Reshaping a nanobody against a PIN domain protein

The target is a PIN domain-containing protein from Bacteroidota, possibly a single domain of it: MRYLLDTNILVFLLLNQEELSPRVRAIVKDYSNLLYTSSVCIVELLQLYRIRKVEQVYKTTDALLSALTKELYVEVLPFGKRQINTLMKLSIAPGHNDPFDHAVISHAIADRLTLISSDRKFEQYQSQRLSFVFNKR

The starting binder is a nanobody: QLQLQESGPGLVKPSETLSLTCTVSGGSISSSLYAWGWIRQPPGKGLEWIGHIVGADSTHYEPSLENRVTISVDTSKNQFSLKLSSVTAADTAVYYCARFLRLKTVDHRGQGTLVTVSS

Modelled complex:
Amino acid sequence: MRYLLDTNILVFLLLNQEELSPRVRAIVKDYSNLLYTSSVCIVELLQLYRIRKVEQVYKTTDALLSALTKELYVEVLPFGKRQINTLMKLSIAPGHNDPFDHAVISHAIADRLTLISSDRKFEQYQSQRLSFVFNKR
Amino acid sequence: QLQLQESGPGLVKPSETLSLTCTVSGGSISSSLYAWGWIRQPPGKGLEWIGHIVGADSTHYEPSLENRVTISVDTSKNQFSLKLSSVTAADTAVYYCARFLRLKTVDHRGQGTLVTVSS
Repeated sequence: MRYLLDTNILVFLLLNQEELSPRVRAIVKDYSNLLYTSSVCIVELLQLYRIRKVEQVYKTTDALLSALTKELYVEVLPFGKRQINTLMKLSIAPGHNDPFDHAVISHAIADRLTLISSDRKFEQYQSQRLSFVFNKR
Repeated sequence: QLQLQESGPGLVKPSETLSLTCTVSGGSISSSLYAWGWIRQPPGKGLEWIGHIVGADSTHYEPSLENRVTISVDTSKNQFSLKLSSVTAADTAVYYCARFLRLKTVDHRGQGTLVTVSS
């Protein structure tokens, strides 16, 4: 299976693995599952690191990204024109105003990836072909 | 069936280098995307992760051991190794080579080999 991980799931993988549900933990442990994230999520992760909203276990942003890509084998996918075209067509759920969430949802739909997130609002997009796995903390 | 077998000296003098080899059979180190590495169990204590190498690409070590540990791969022999320098009695343990899933999860492990550090 091919999965797209949102920013909070990346934080859990790197820093707080106990926040992963048994289901999500089983998915990410299995190397037969391909793990991806959006370049949009990397932008958010780097911001959280720089403003110290996440634990400073890694000495540099390079070490943080290297742990994600080289140790955990999470591949970063570019958010580009194909994903933008999907975002243009996305019907925004009432009360869901986060443009980063909309971008991540559109990335998962465009690339036919199953999105993993702790945000229940993403369930509202399953009618628009989002495949979604909820991480119950 | 994938099998991992440790080999190396069972007795090492203090200040010397502990050196172990793991021979992999029933699978290839180079043909699959896995991590390969070492854990140990000191007497009366739990399992401790020492380090691993992901693919043939990057090594990751327990921070407290980082300055003393080297893990390397010989793909032509289908083997990987541990070197732990400047050993003390605290390094006495049963050493296991292992194949890891993500999140430092062991999916296959050798039988283990006792290494005693004694003067």

Residues are numbered sequentially along each chain, not by an antibody scheme. All structures and outcomes here come from computation, not experiment.

The site centers on target Val28 and Lys29, at the end of a helix, and the following loop from Asp30 to Asn33. Target Gln17 and the stretch from Lys70 to Tyr73 flank it. The nanobody's CDR3 loop starts out over the helix end, with CDR1 at target Tyr31 and CDR2 at Glu71 and Tyr73.

The first mutant makes two CDR3 swaps, L103W and T105E. Leu103 touches target Gln17, Val28 and Lys29, and Thr105 touches Lys29. Predicted binding is greatly enhanced, and both swaps are kept. Trp103 extends its reach to target Leu13, Leu20 and Arg25 and hydrogen bonds to the Leu13 backbone, while Glu105 forms a salt bridge with target Lys29. The broad indole ring probably covers more nonpolar surface and the acid complements the lysine, but their contributions cannot be separated here.

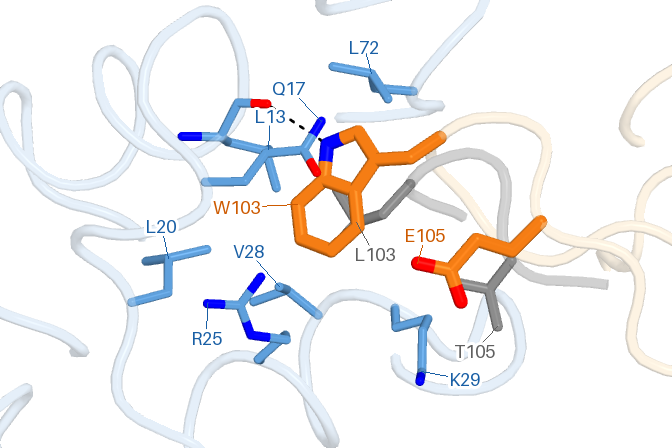
L103W and T105E, with old side chains gray, new ones orange, and target residues including Leu13, Arg25 and Lys29 blue. These views use one predicted model apiece and draw its polar contacts as dashes; the description keeps to bonds found in a majority of the models.

Next come S58F and H60S in CDR2 with L101D in CDR3. Ser58 and His60 hydrogen bond to the target Lys70 backbone, His60 also touches Glu71, and Leu101 lies against target Lys29. The complex is predicted to bind far less tightly than the best design so far. No reliable binding arrangement emerges, so contacts cannot show which swap is responsible.

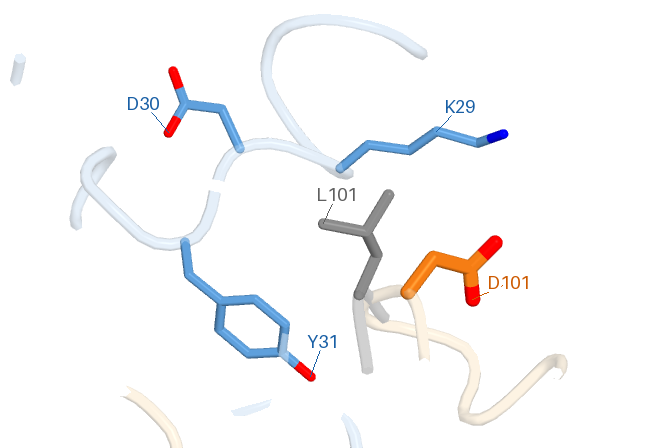
L101D beside target Lys29, Asp30 and Tyr31.

In CDR1, A35G removes a methyl group that rests on target Tyr31. The swap sharply weakens predicted binding. The mutant cannot be placed on the target with confidence; lost packing or a more flexible backbone may matter in this sequence context.

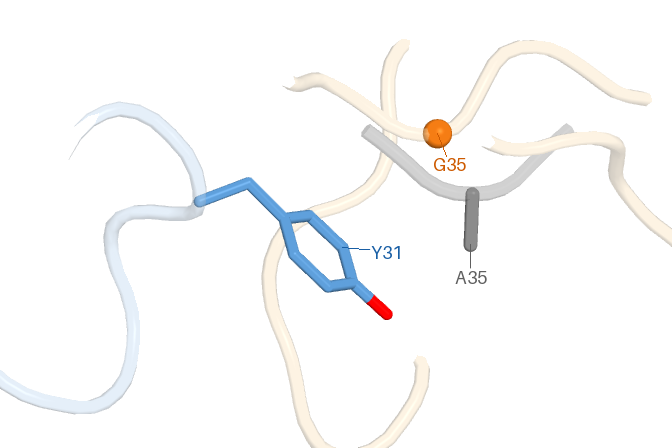
A35G beside target Tyr31.

The swap L33S replaces a CDR1 leucine that contacts target Tyr31, Leu34 and Tyr73. The takeaway is that predicted binding improves greatly, and Ser33 is carried forward. It hydrogen bonds to target Asp30, and the backbones of binder Ser33 and Ser32 pair with those of target Tyr31 and Ser32. Some contacts with target Lys70 and Tyr73 are lost. A small polar side chain probably lets CDR1 lie close along the target loop.

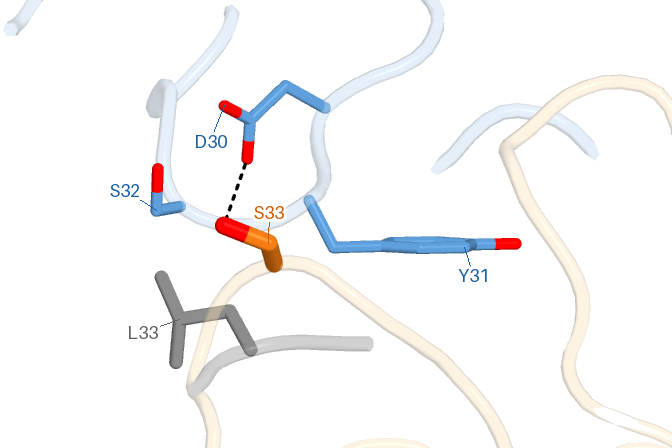
L33S with target Asp30, Tyr31 and Ser32, the old binder laid onto the new pose.

A35G is now made alongside Ser33, where Ala35 still rests on target Tyr31. Modelled binding is greatly diminished. Gly35 only grazes that tyrosine, and CDR2 loses packing against target Glu71 and Tyr73. New hydrogen bonds from binder His52 and Arg102 to target Tyr31 apparently do not compensate.

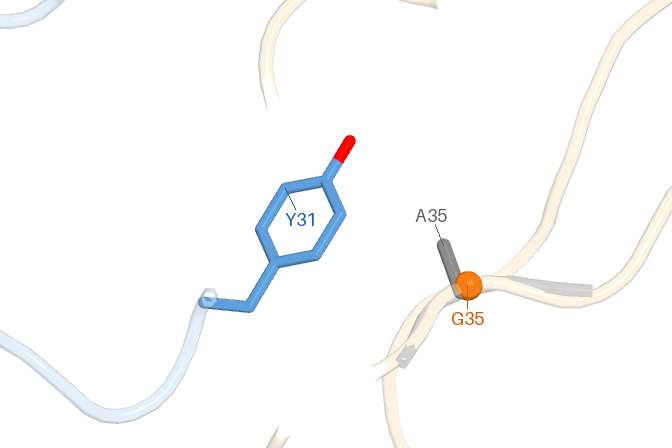
A35G with target Tyr31, the old binder laid onto the new pose.

Another mutant pairs H52M with L101E. His52 in CDR2 hydrogen bonds to target Tyr73, and Leu101 contacts target Lys29. This complex is expected to bind much less tightly than the best design so far. Glu101 still touches Lys29 and gains a backbone hydrogen bond to target Tyr31, but forms no salt bridge. Met52 cannot replace the histidine's hydrogen bond, and CDR2 packing thins, which may contribute.

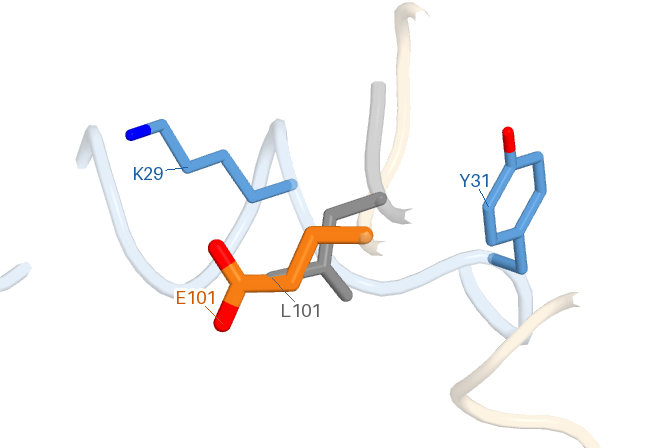
L101E beside target Lys29 and Tyr31.

F100I changes a CDR3 phenylalanine that only brushes target Tyr31. It weakens predicted binding markedly. Ile100 is just as peripheral, but contacts disappear elsewhere, including that between Trp103 and target Arg25. The effect may be indirect, through loop shape, since this residue's own contacts do not explain it.

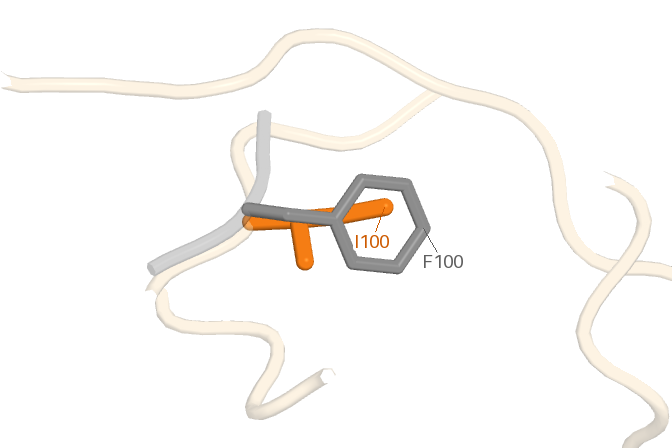
F100I, with no target residue close enough to be drawn.

S32L, Y34I and L101Y come together. Binder Ser32 pairs its backbone with target Ser32, Tyr34 skims target Tyr31, and Leu101 meets target Lys29. Here, computed binding deteriorates severely. Tyr101 adds contact with target Asp30, but Leu32 has no stable partner and Ser33 loses its hydrogen bonds. Disrupted pairing between CDR1 and the target loop is a likely cause.

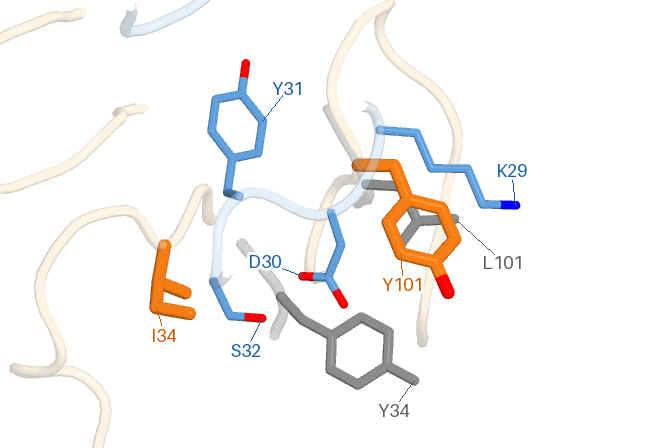
L101Y and Y34I with target Lys29, Asp30, Tyr31 and Ser32.

The next mutant combines A35G, S58R and W103L. Ala35 touches target Tyr31, Ser58 hardly reaches Tyr73, and Trp103 spans a target patch that includes Leu13, Leu20, Val28 and Leu72. Predicted binding is diminished. Arg58 settles against target Tyr73, but Leu103 reaches only Gln17 and Val28. Leucine lacks the indole's breadth and hydrogen bond donor, which plausibly accounts for part of the loss.

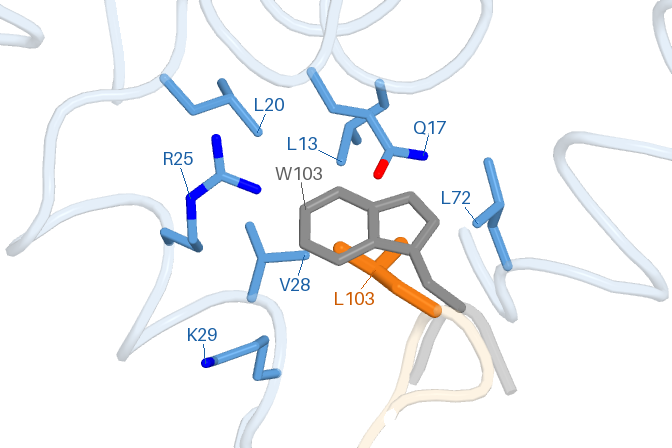
W103L among target residues including Leu13, Gln17, Leu20 and Val28.

A35G is then paired with F100V. Ala35 lies against target Tyr31, which Phe100 merely grazes. The complex is predicted to bind about as tightly as the best design so far, which stays unchanged. Both new residues touch Tyr31 only faintly. Since A35G alone is costly on this design, the two positions seem to influence each other, though the contacts do not show how.

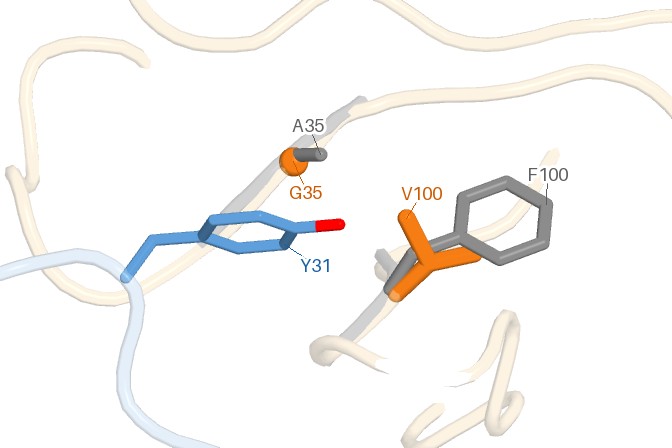
A35G and F100V beside target Tyr31.

In CDR2, G55N and H60N replace a glycine with no lasting target contact and a histidine that touches target Glu71. The pair has essentially no effect on predicted binding and is not kept. Asn55 remains unengaged, while Asn60 hydrogen bonds to the target Lys70 backbone, perhaps an even trade for the lost packing.

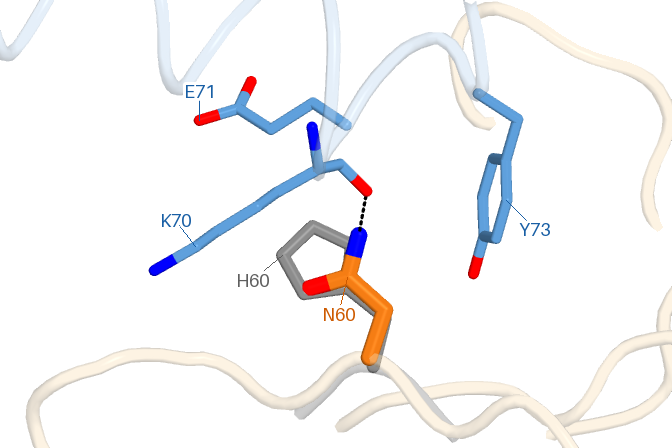
H60N with target Lys70, Glu71 and Tyr73.

I29V shortens a CDR1 residue that makes no persistent contact with the target. Modelled binding holds steady, and the swap is not adopted. Val29 also stays off the interface, where so conservative a change probably matters little.

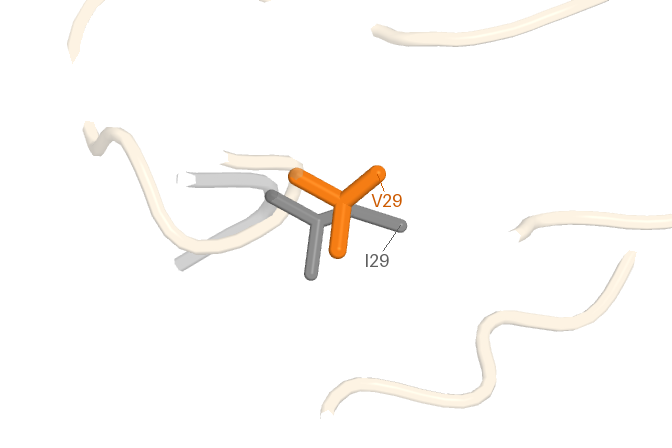
I29V, with no target residue near enough to be drawn.

Another mutant joins S31D, A35G and H60N. Ser31 in CDR1 has no stable target partner, Ala35 touches target Tyr31, and His60 touches target Glu71. Predicted binding is enhanced, and all three swaps are carried forward. Asp31 makes no lasting contact, while Gly35 and Asn60 only skim the target. Binder His52 gains a hydrogen bond to target Tyr31, but it also does so with A35G alone, so the contacts do not explain the gain.

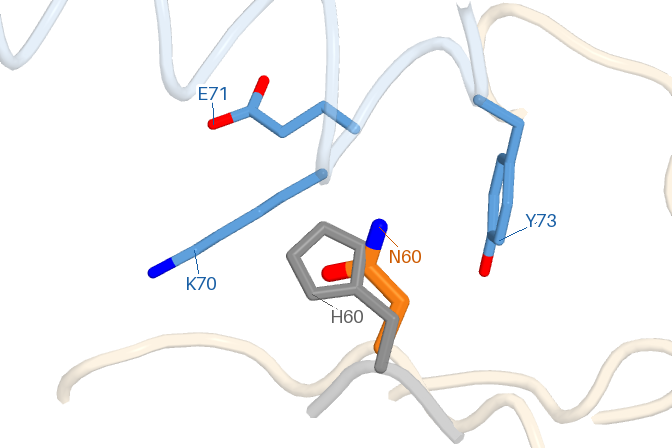
H60N beside target Lys70, Glu71 and Tyr73.

L101I, R102T and W103Y alter the middle of CDR3. Leu101 touches target Lys29, and Trp103 covers the patch around target Leu13. Arg102 hydrogen bonds to the backbones of target Val28, Asp30, Asn33 and Leu72. The complex is predicted to bind far less tightly than the best design so far. No dependable pose results. Threonine is too short to reproduce arginine's network, a likely factor, although that swap is not isolated.

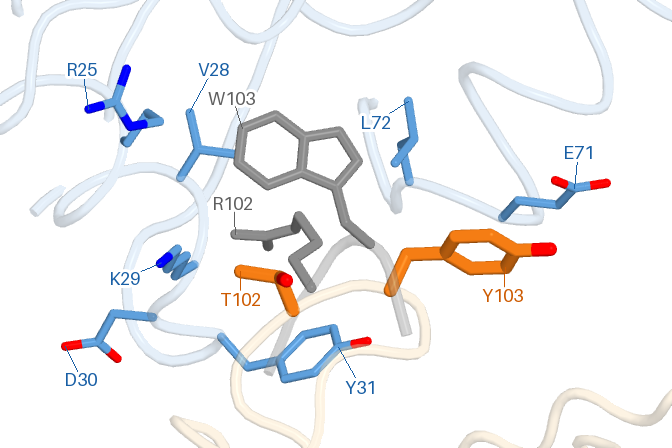
W103Y and R102T near target Val28, Asp30 and Leu72, the mutant laid onto the earlier design's pose.

L101S, W103Y and E105W change the residues around Arg102. Leu101 and Glu105 both meet target Lys29, the latter through a salt bridge, and Trp103 occupies its broad patch. Together the swaps greatly weaken predicted binding. Ser101 and Trp105 still touch Lys29, and Trp105 hydrogen bonds to target Gln17, but Tyr103 reaches only target Leu72. Losing both the charge pair and the indole's coverage probably outweighs the gains.

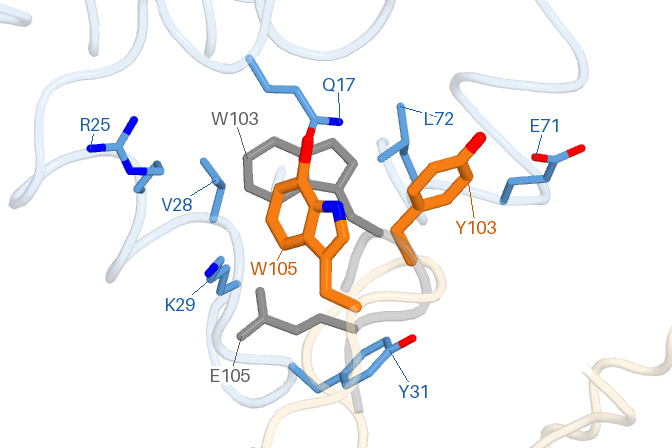
W103Y and E105W with target residues including Gln17, Lys29 and Leu72.

L101V and W103L shrink the side chains that meet target Lys29 and the Leu13 patch. The takeaway is that expected binding deteriorates. Val101 keeps its Lys29 contact, but Leu103 touches only target Gln17. A new salt bridge between binder Lys104 and target Glu71 seems insufficient to offset the uncovered surface.

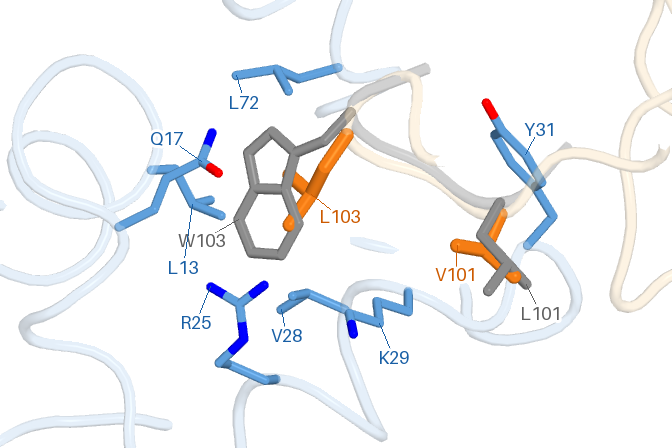
W103L and L101V with target residues including Leu13, Gln17 and Lys29.

The best design overall carries S31D, L33S, A35G, H60N, L103W and T105E. Its interface is modelled with confidence, and it is predicted to bind far better than the start.

Its sequence is: QLQLQESGPGLVKPSETLSLTCTVSGGSISDSSYGWGWIRQPPGKGLEWIGHIVGADSTNYEPSLENRVTISVDTSKNQFSLKLSSVTAADTAVYYCARFLRWKEVDHRGQGTLVTVSS

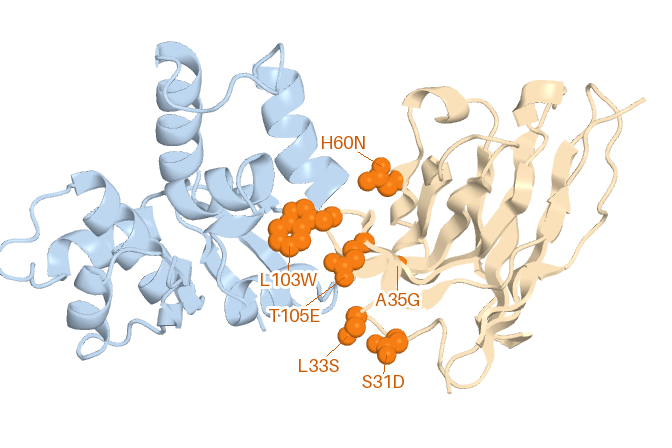
The whole final complex, with the target pale blue, the binder pale orange and side chains that differ from the start as orange spheres.

Against this target, the predictions favor a CDR3 with arginine at 102 to hydrogen bond to the target backbone, tryptophan at 103 to cover the patch around target Leu13, Leu20 and Val28, and glutamate at 105 to pair with target Lys29. Binder Leu101 lies against the same lysine. These preferences rest on combined swaps. The clearest single gain is a small polar serine at 33, which appears to let CDR1 pair with the target loop. In CDR2, His52 and Val54 complete the interface at target Tyr31 and Tyr73.

The predictions argue against smaller side chains at 102 or 103, bulky ones at 32 or 33, and giving up the negative charge at 105. Binder positions 35 and 100 call for caution despite their light contacts: F100I and A35G each fare poorly alone, and Gly35 is tolerated only alongside certain other swaps.